The chemical problem at this site is a largely helical surface where leucine, methionine and valine sit among charged and polar side chains. A binder has to cover the greasy parts without burying charges that have no partner. Here the binder is a 93-residue minibinder, and the target is a DUF4219 domain-containing protein from the Culex pipiens complex.

Target sequence: MADPKTGITRLNEANWSTWKLRMEALLDTEELWDVIEEEVPAAEQQDAVWTRKDRKARGHLIVALEDSQLRHIKGKVHARDIFGALKAHHEQAMRSVRVSLLKKMRGDGNPIPTKAN

Starting binder: QSLKEAIEFVMEYFKNDYEMMVENDASPETMERFRAIFKRFLAAVKEAENAESEEELAEALEKLLEVIDELMAAMEEVDKEMKAKRKARAANQ

Structure prediction before any mutation:
């Protein structure tokens, strides 16, 4: 279900590419994308402007998640770390599908080589 | 866990990508390319469902892996296209 304010469908296991594109566009339009791209500043360099941008970006990311996705960002505070954790999880998920298919090609088709009948 | 579950995951992934492209006015060329990949996906699924030997199943699964790779590559290009369009609109303001 899309967030009524932004029109972004909430993130689930199948829509990473779509969600990423729309979220990047939203954050870029609101001049927030730099807190995702740039390294988190040292604490003494986190001024009020940066902190406000980080919190706003974090808010957009979190409200655009289906509840099942919250476990992937546990312990992440800053928007860059939240986005990175989601990215790592979802890029691994498609690779896991590939591994599953490869196993069926090379192993699953011959699981009983000792039972000749 | 199962081949059916893997196929269903990929099917949902394609559906969401298609909807995104429609909502963002992807070019007719981009839409046609996506449809061609999807057609090949459905053909590979049929081959896997109809496979009568381990060899036929392995061939179908290889095609599924190829189409998954093509989808992922196509979506990276769509992402670049949409970013470029957004930046061009901003620069023309």
């Amino acid at each position: 279900m899309a967030d009524p304010k932004t029109g972004i469908t909430r993130l689930n296991e199948a829509n990473w590419s779509t969600w990423k594109l729309r979220m990047e566009a939203l954050l870029d339009t609101e001049e927030l994308w730099d807190v995702i791209e740039e390294e988190v500043p040292a604490a003494e360099q986190q001024d009020a402007v940066w902190t406000r941008k980080d919190r706003k970006a974090r808010g957009h990311l979190i409200v655009a998640l289906e509840d099942s996705q919250l476990r992937h960002i546990k312990g992440k505070v800053h928007a860059r770390d939240i986005f990175g954790a989601l990215k790592a999880h979802h890029e691994q998920a498609m690779r896991s599908v590939r591994v599953s298919l490869l196993k069926k090609m090379r192993g699953d088709g011959n699981p009983i080589p000792t039972k000749a009948n | 866990q199962s081949l059916k579950e893997a196929i269903e995951f990929v099917m949902e992934y394609f559906k969401n990508d298609y909807e995104m492209m429609v909502e963002n006015d992807a070019s007719p060329e981009t839409m046609e390319r996506f449809r061609a990949i999807f057609k090949r996906f459905l053909a590979a699924v049929k081959e896997a469902e109809n496979a009568e030997s381990e060899e036929e199943l392995a061939e179908a699964l290889e095609k599924l892996l190829e189409v998954i790779d093509e989808l992922m590559a196509a979506m990276e290009e769509v992402d670049k296209e949409m970013k470029a369009k957004r930046k061009a609109r901003a620069a023309n303001q």

All structures and effects here are computed, by comparing predicted interfaces, and none is measured. Each variant is built on the best design so far, which I call the parent. The first parent is the starting binder, which the prediction cannot place reliably on the target.

The first substitution is L to K at position 65, in the binder's third helix, where no contacts can yet be assigned. In this variant, the binder's predicted hold on the target is weaker. Its placement is also uncertain, so there is no structural explanation to offer. L65 stays.

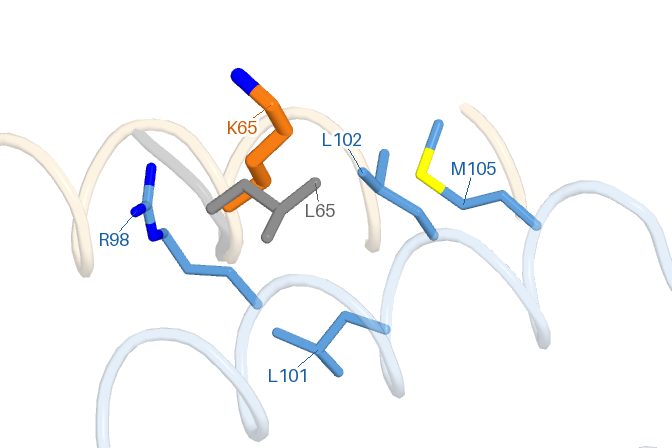
L to K at binder position 65 near target R98, L101, L102 and M105, with the old side chain gray, the new one orange and target residues blue. These views use one predicted model apiece and draw its polar contacts as dashes; a bond that most other predictions lack is treated as absent in the text.

Next come F to L at position 9, Y to W at 13 and E to D at 23, all in the first helix, with I to R at 68 in the third. Their original contacts are likewise unknown. Predicted affinity after these substitutions stands below the parent's. No dependable pose emerges, the four effects cannot be separated, and none is kept.

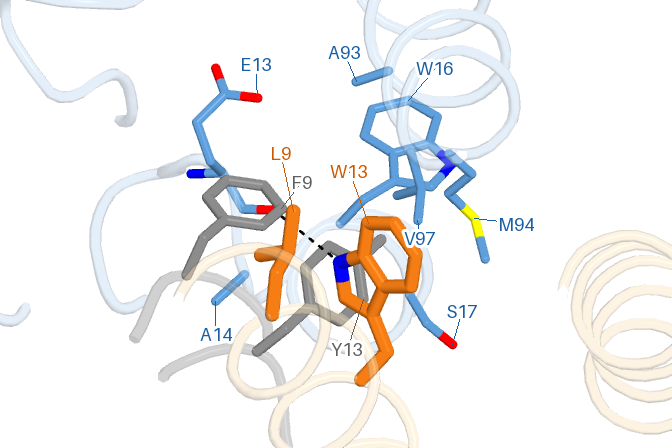
Y to W at binder position 13 and F to L at 9, with target E13, A14, S17, M94 and V97.

D to S at position 79 removes a carboxylate from the third helix, again with no known partner. Once it is introduced, the modelled interaction strengthens. The binder now has a defined pose, with its S79 against target L21. A small neutral side chain is plausibly easier to put beside a leucine than a charge that must shed water. This variant becomes the parent.

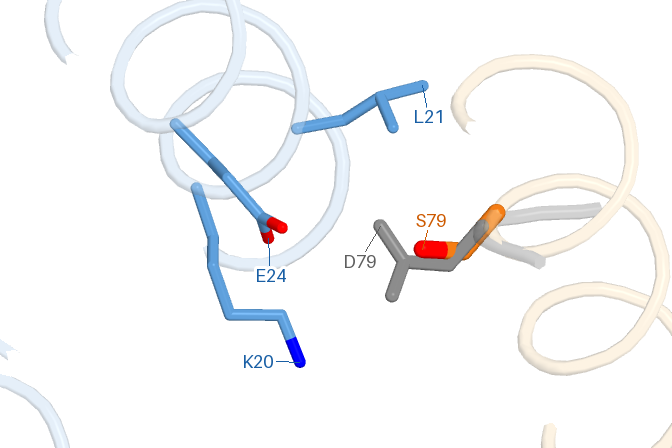
D to S at binder position 79, with target K20, L21 and E24.

The following variant combines L to F at position 3, D to H at 17, S to L at 79 and R to P at 86. In the parent, these residues respectively lie against target K104, hydrogen-bond to target S17, rest on target L21, and form salt bridges with target E24 and D28. The predicted hold is much weaker, and the pose is no longer reliable. Proline could disrupt the third helix, but it has three other changes for company. All are discarded.

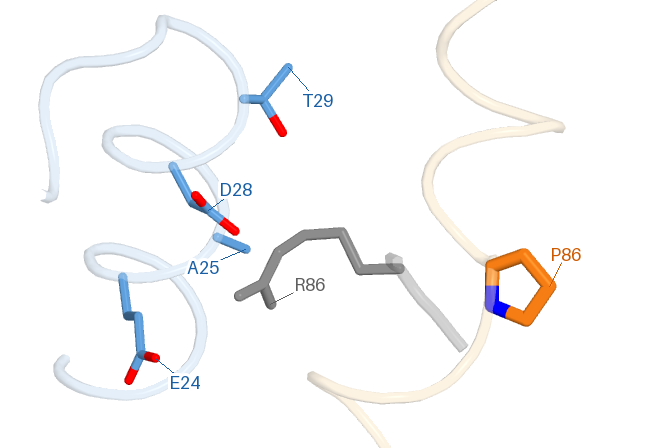
R to P at binder position 86, with the variant laid onto the earlier design's pose beside target E24, A25, D28 and T29.

Now take Q to Y at position 1, A to Q at 6, F to L at 9 and M to V at 82. Binder F9 sits on target M94 and V97, while the others only graze the target: position 1 at S100 and K104, position 6 at V97 and L101, and position 82 at L21. Computed affinity falls below the parent's, and the placement becomes uncertain. Losing the ring at 9 is one possible cause among several. The parent stays.

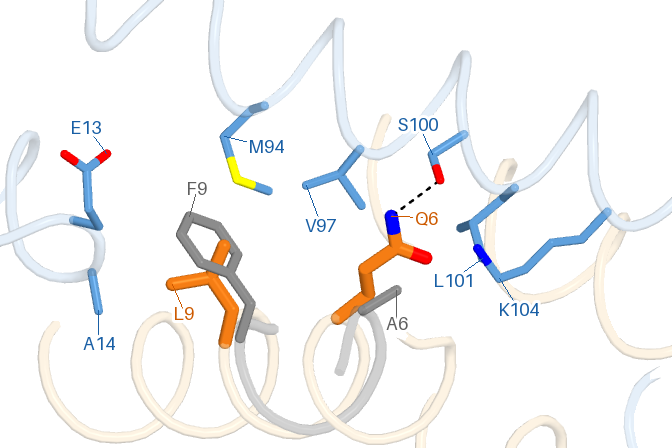
F to L at binder position 9 and A to Q at 6, with target M94, V97, S100, L101 and K104.

Another set is F to Y at position 9, D to H at 17, E to F at 62 and D to L at 69. The old residues respectively cover target M94 and V97, hydrogen-bond to target S17, lean on target M105, and pair with target R98. With these introduced, the predicted interaction weakens sharply and no trustworthy pose remains. Removing two aspartates with polar partners may contribute, though neither is tested alone. The set is dropped.

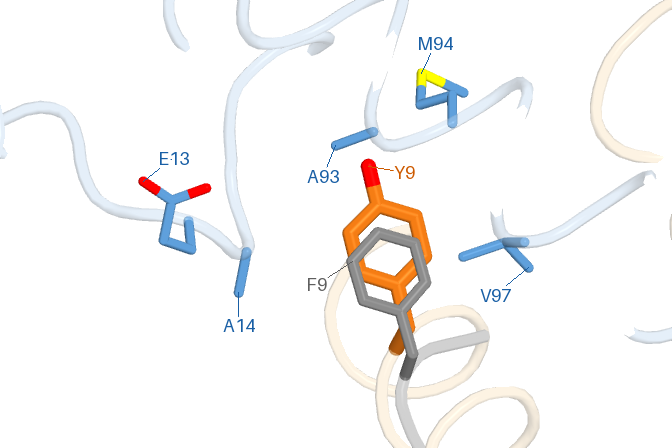
F to Y at binder position 9, with target E13, A14, A93, M94 and V97.

Along the third helix, one variant makes A to V at position 58, L to F at 61, L to M at 65 and R to E at 86. On the target, the old residues respectively brush M105, cover K104 and M105, lie across R98, L101 and L102, and pair with E24 and D28. The modelled hold is much weaker, with no settled pose. Crowding around target M105 and a new negative charge facing two acids are both plausible causes. Nothing carries forward.

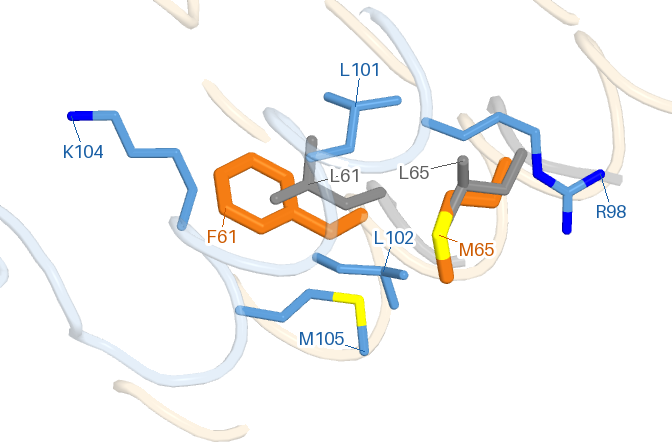
L to M at binder position 65 and L to F at 61, with target R98, L101, L102, K104 and M105.

Y to R at position 13 replaces a ring that rests on target S17 and M94. Predicted affinity after this substitution stands below the parent's. The arginine contacts target A14 and M94 and hydrogen-bonds to the backbone of target H90. Elsewhere, binder N16 loses its bond to the backbone of target A14, binder I68 leaves target R98, and binder K83 loses its salt bridge to target E24. The new contacts apparently do not cover the cost in this background, so Y13 stays.

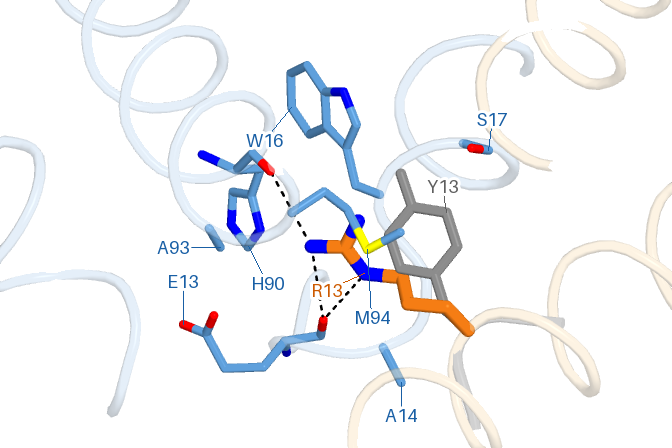
Y to R at binder position 13, with target A14, S17, H90 and M94.

The same Y to R at position 13 now comes with A to L at 6, E to K at 62 and R to V at 86. On the target, the tyrosine touches S17 and M94, the alanine just reaches V97 and L101, the glutamate lies on M105, and the arginine pairs with E24 and D28. Once all four are introduced, the predicted interaction strengthens greatly, giving a new parent.

Binder L6 now spans target V97, S100, L101 and K104, and binder V86 rests on target L21. Binder R13 hydrogen-bonds to the backbone at target E13 and H90, while binder K62 only skims target M105. Binder V10 also gains target M94, and binder N16 bonds to target T18. Leucine filling space that alanine left empty is an attractive explanation, but the credit belongs to the group. Since the arginine alone was unfavorable, its value may depend on the other changes, or they may simply outweigh it.

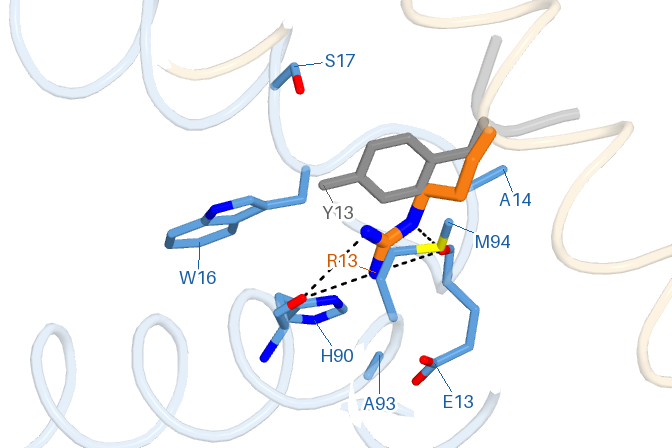
Y to R at binder position 13, with target E13, A14, H90 and M94.

E to G at position 49 changes a second-helix residue with no persistent target contact. In this variant, the predicted hold is essentially unchanged. Glycine makes no lasting contact either, consistent with a position outside the interface. The parent keeps E49.

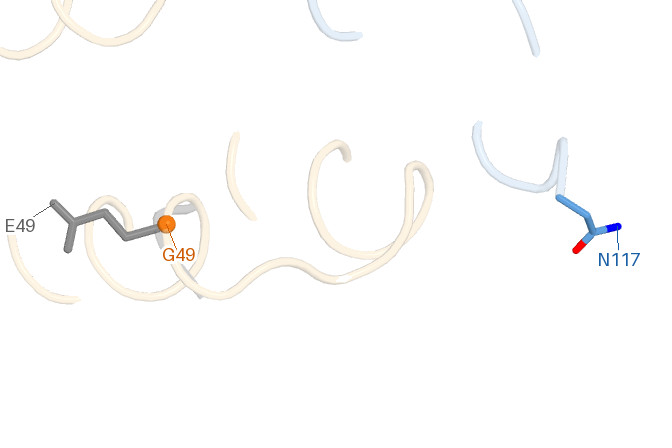
E to G at binder position 49, with target N117.

I to V at position 68 trims a side chain that rests on target M94. Computed affinity stands about level with the parent's. The valine lightly touches target M94, V97, R98 and L101, and nearby contacts reshuffle: binder M72 gains target R98, for instance, while binder L6 loses target L101. Gains and losses seem to cancel, and I68 stays.

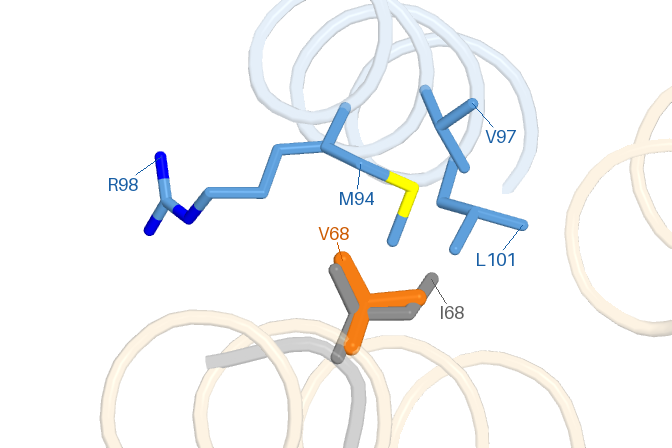
I to V at binder position 68, with target M94, V97, R98 and L101.

E to Q at position 49 neutralizes the glutamate that has no regular partner on the target. Once it is introduced, the modelled interaction persists about as before. Glutamine also stays clear of the target, suggesting that this charge matters little to the interface. The parent is unchanged.

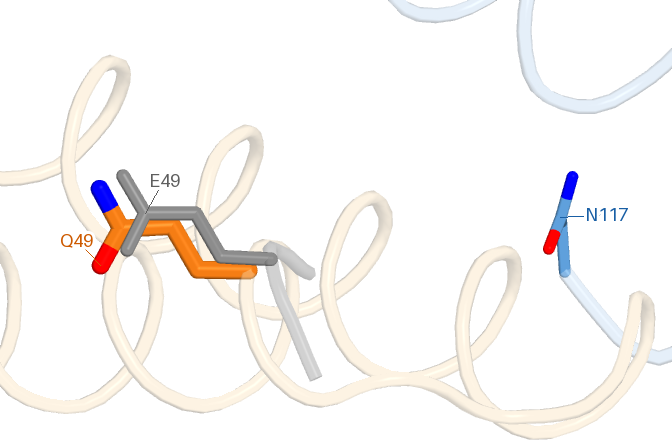
E to Q at binder position 49, with target N117.

Next are R to Q at position 13, E to P at 23, I to V at 68 and L to I at 71. The arginine bonds to the backbone at target E13 and H90, the glutamate pairs with target R22, and the other two touch target M94, the leucine only faintly. The predicted hold is much weaker. Binder Q13 bonds to the backbone at target E13 and A14 but misses target H90, and binder P23 and I71 have no lasting contacts. Valine at 68 was neutral alone, so suspicion falls on the lost polar links and the proline in a helix. The variant is set aside.

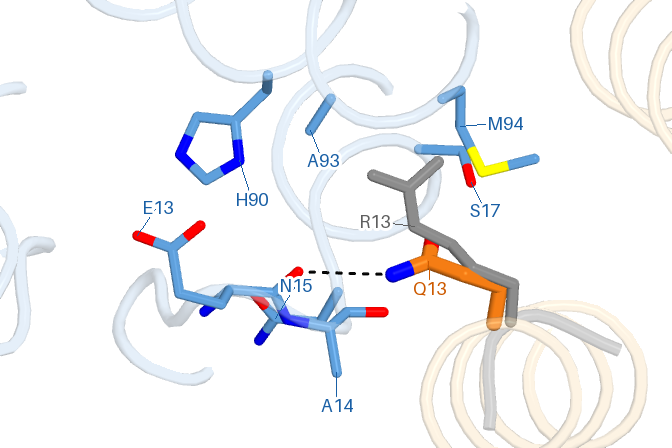
R to Q at binder position 13, with target E13, A14, H90 and M94.

F to V at position 9 removes a ring that lies against target E13, A93, M94 and V97. Predicted affinity drops below the parent's. Valine reaches only target A93 and V97, and binder R13 loses both its hydrogen bonds to the target backbone. The ring probably both covers the patch and helps seat its neighbor. New contacts around target L21, R22 and E24 do not compensate, and F9 stays.

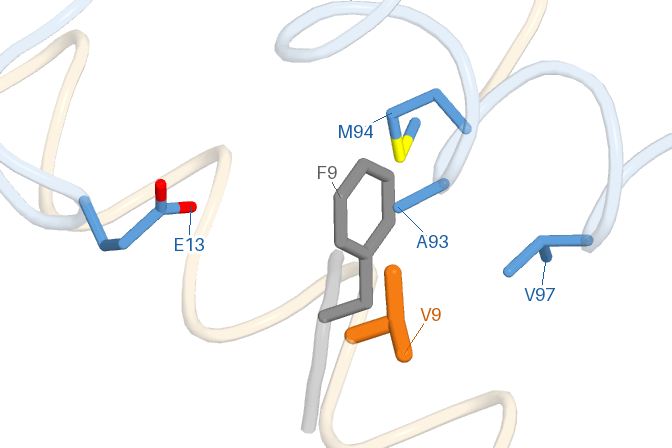
F to V at binder position 9, with target E13, A93, M94 and V97.

L to K at position 61 puts a charge where leucine lies on target K104 and M105. Once it is introduced, the computed interaction weakens greatly. Yet the lysine keeps both contacts, adds target L101 and hydrogen-bonds to the backbone of target K104, so the contacts alone don't explain the result. The likely cost is partly burying a positive charge among nonpolar groups, beside another lysine. L61 is retained.

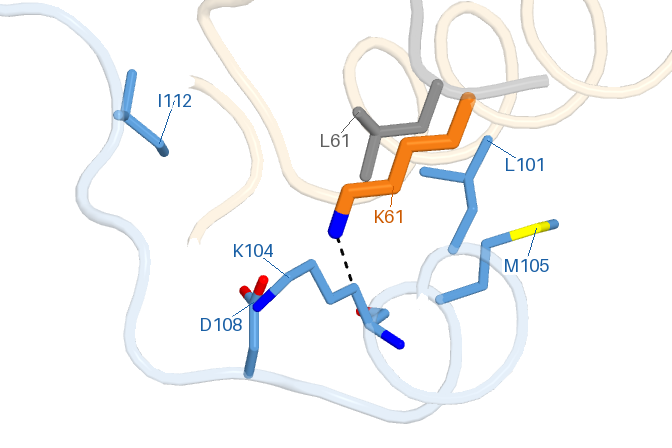
L to K at binder position 61, with target L101, K104 and M105.

F to H at position 9 puts a smaller, polar ring in place of the one covering target E13, A93, M94 and V97. In this variant, the predicted hold is much weaker. Histidine touches only target E13, while binder R13 and N16 lose hydrogen bonds to target E13 and T18 respectively. An aromatic ring is evidently not enough, and the patch seems to need a large nonpolar one. The parent stands.

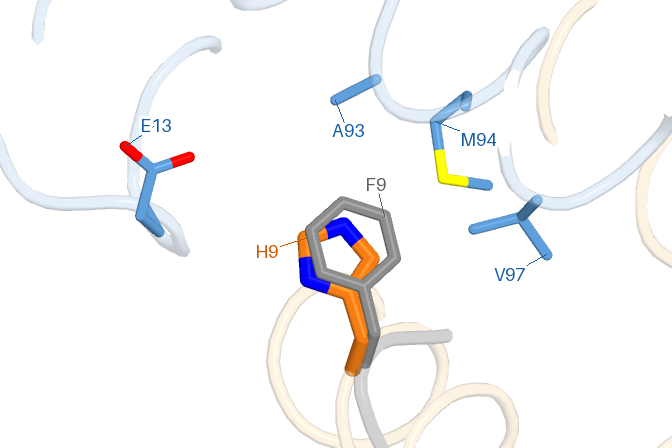
F to H at binder position 9, with target E13, A93, M94 and V97.

L to V at position 65 shortens a side chain touching target R98, L101, L102 and M105. Modelled affinity after this substitution stands above the parent's. Valine keeps the first three contacts, and binder K62 settles onto target M105. A compact nonpolar residue may let the helices fit together more comfortably, which agrees with the earlier setbacks for lysine and, within a group, methionine. This variant becomes the parent.

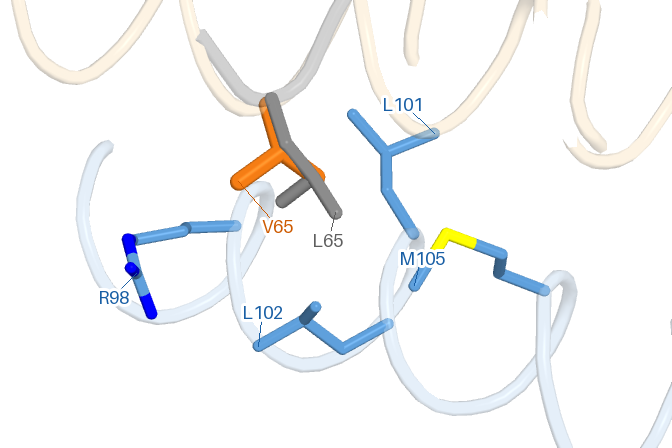
L to V at binder position 65, with target R98, L101, L102 and M105.

Now combine L to K at position 3, F to Y at 9, N to E at 16 and E to D at 54. On the target, the leucine touches K104, the phenylalanine covers A93, M94 and V97, the asparagine hydrogen-bonds to S17 and T18, and the glutamate brushes I112. The predicted interaction weakens sharply. Binder E16 makes neither hydrogen bond, binder K3 sits against the like-charged target K104, and binder D54 loses touch. Binder Y9 bonds to the backbone of target E13, while binder R13 stops doing so. Any of these could contribute, and none is kept.

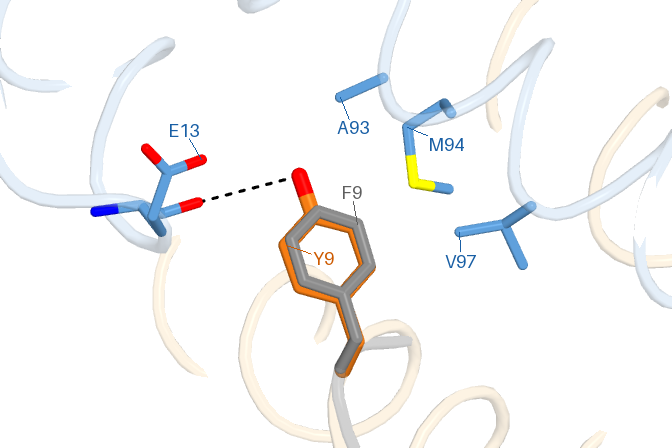
F to Y at binder position 9, with target E13, A93, M94 and V97.

Another variant makes L to E at position 6, F to L at 9, E to Q at 54 and K to F at 83. On the target, the old residues respectively span V97, S100, L101 and K104, cover A93, M94 and V97, graze I112, and pair with E24. The predicted hold is weaker. Binder E6 gains a hydrogen bond to target S100 and a salt bridge to target K104, and binder Q54 bonds to the backbone of target I112. However, binder L9 hardly reaches the surface, binder F83 cannot keep the salt bridge, and binder N16 loses its bonds to target S17 and T18. The new polar contacts probably fail to repay these losses, and the parent stays.

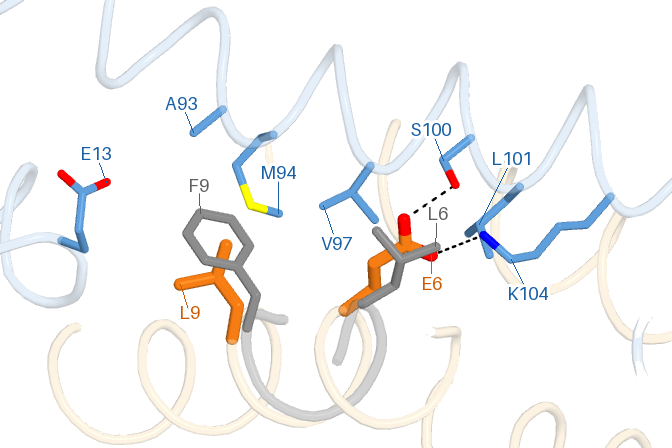
L to E at binder position 6 and F to L at 9, with target E13, M94, V97, S100, L101 and K104.

The best design overall therefore carries A to L at position 6, Y to R at 13, E to K at 62, L to V at 65, D to S at 79 and R to V at 86. It is predicted to bind far better than the start, through a confidently modelled interface.

Final binder: QSLKELIEFVMERFKNDYEMMVENDASPETMERFRAIFKRFLAAVKEAENAESEEELAEALKKLVEVIDELMAAMEEVSKEMKAKVKARAANQ

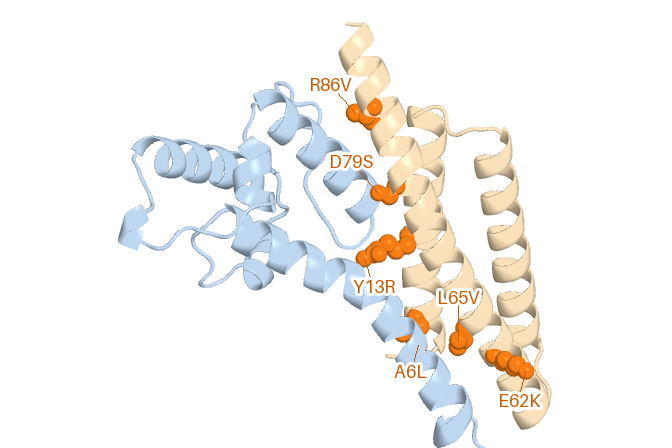
The whole final complex, with the target pale blue, the binder pale orange and side chains that differ from the start as orange spheres.

The predictions favor nonpolar cover for the target helix from A93 to M105, supplied by the binder's first and third helices. Single substitutions support phenylalanine at binder position 9, leucine over lysine at 61, and compact valine at 65, while isoleucine and valine serve about equally at 68. Leucine at 6 and valine at 86, the latter facing target L21, are supported only as part of a group. Near that same target leucine, serine is preferred to aspartate at binder position 79.

Around this packing, the favored design supplies polar partners: binder R13 for the backbone at target E13 and H90, binder N16 and D17 for target S17, with N16 also reaching target T18, and binder E23, D69 and K83 for target R22, R98 and E24 respectively. None of these is shown to help on its own, and binder position 49 seems to matter little. The predictions argue against a smaller or more polar residue at binder position 9, against lysine at 61 or 65 and, less directly, against proline in the contacting helices.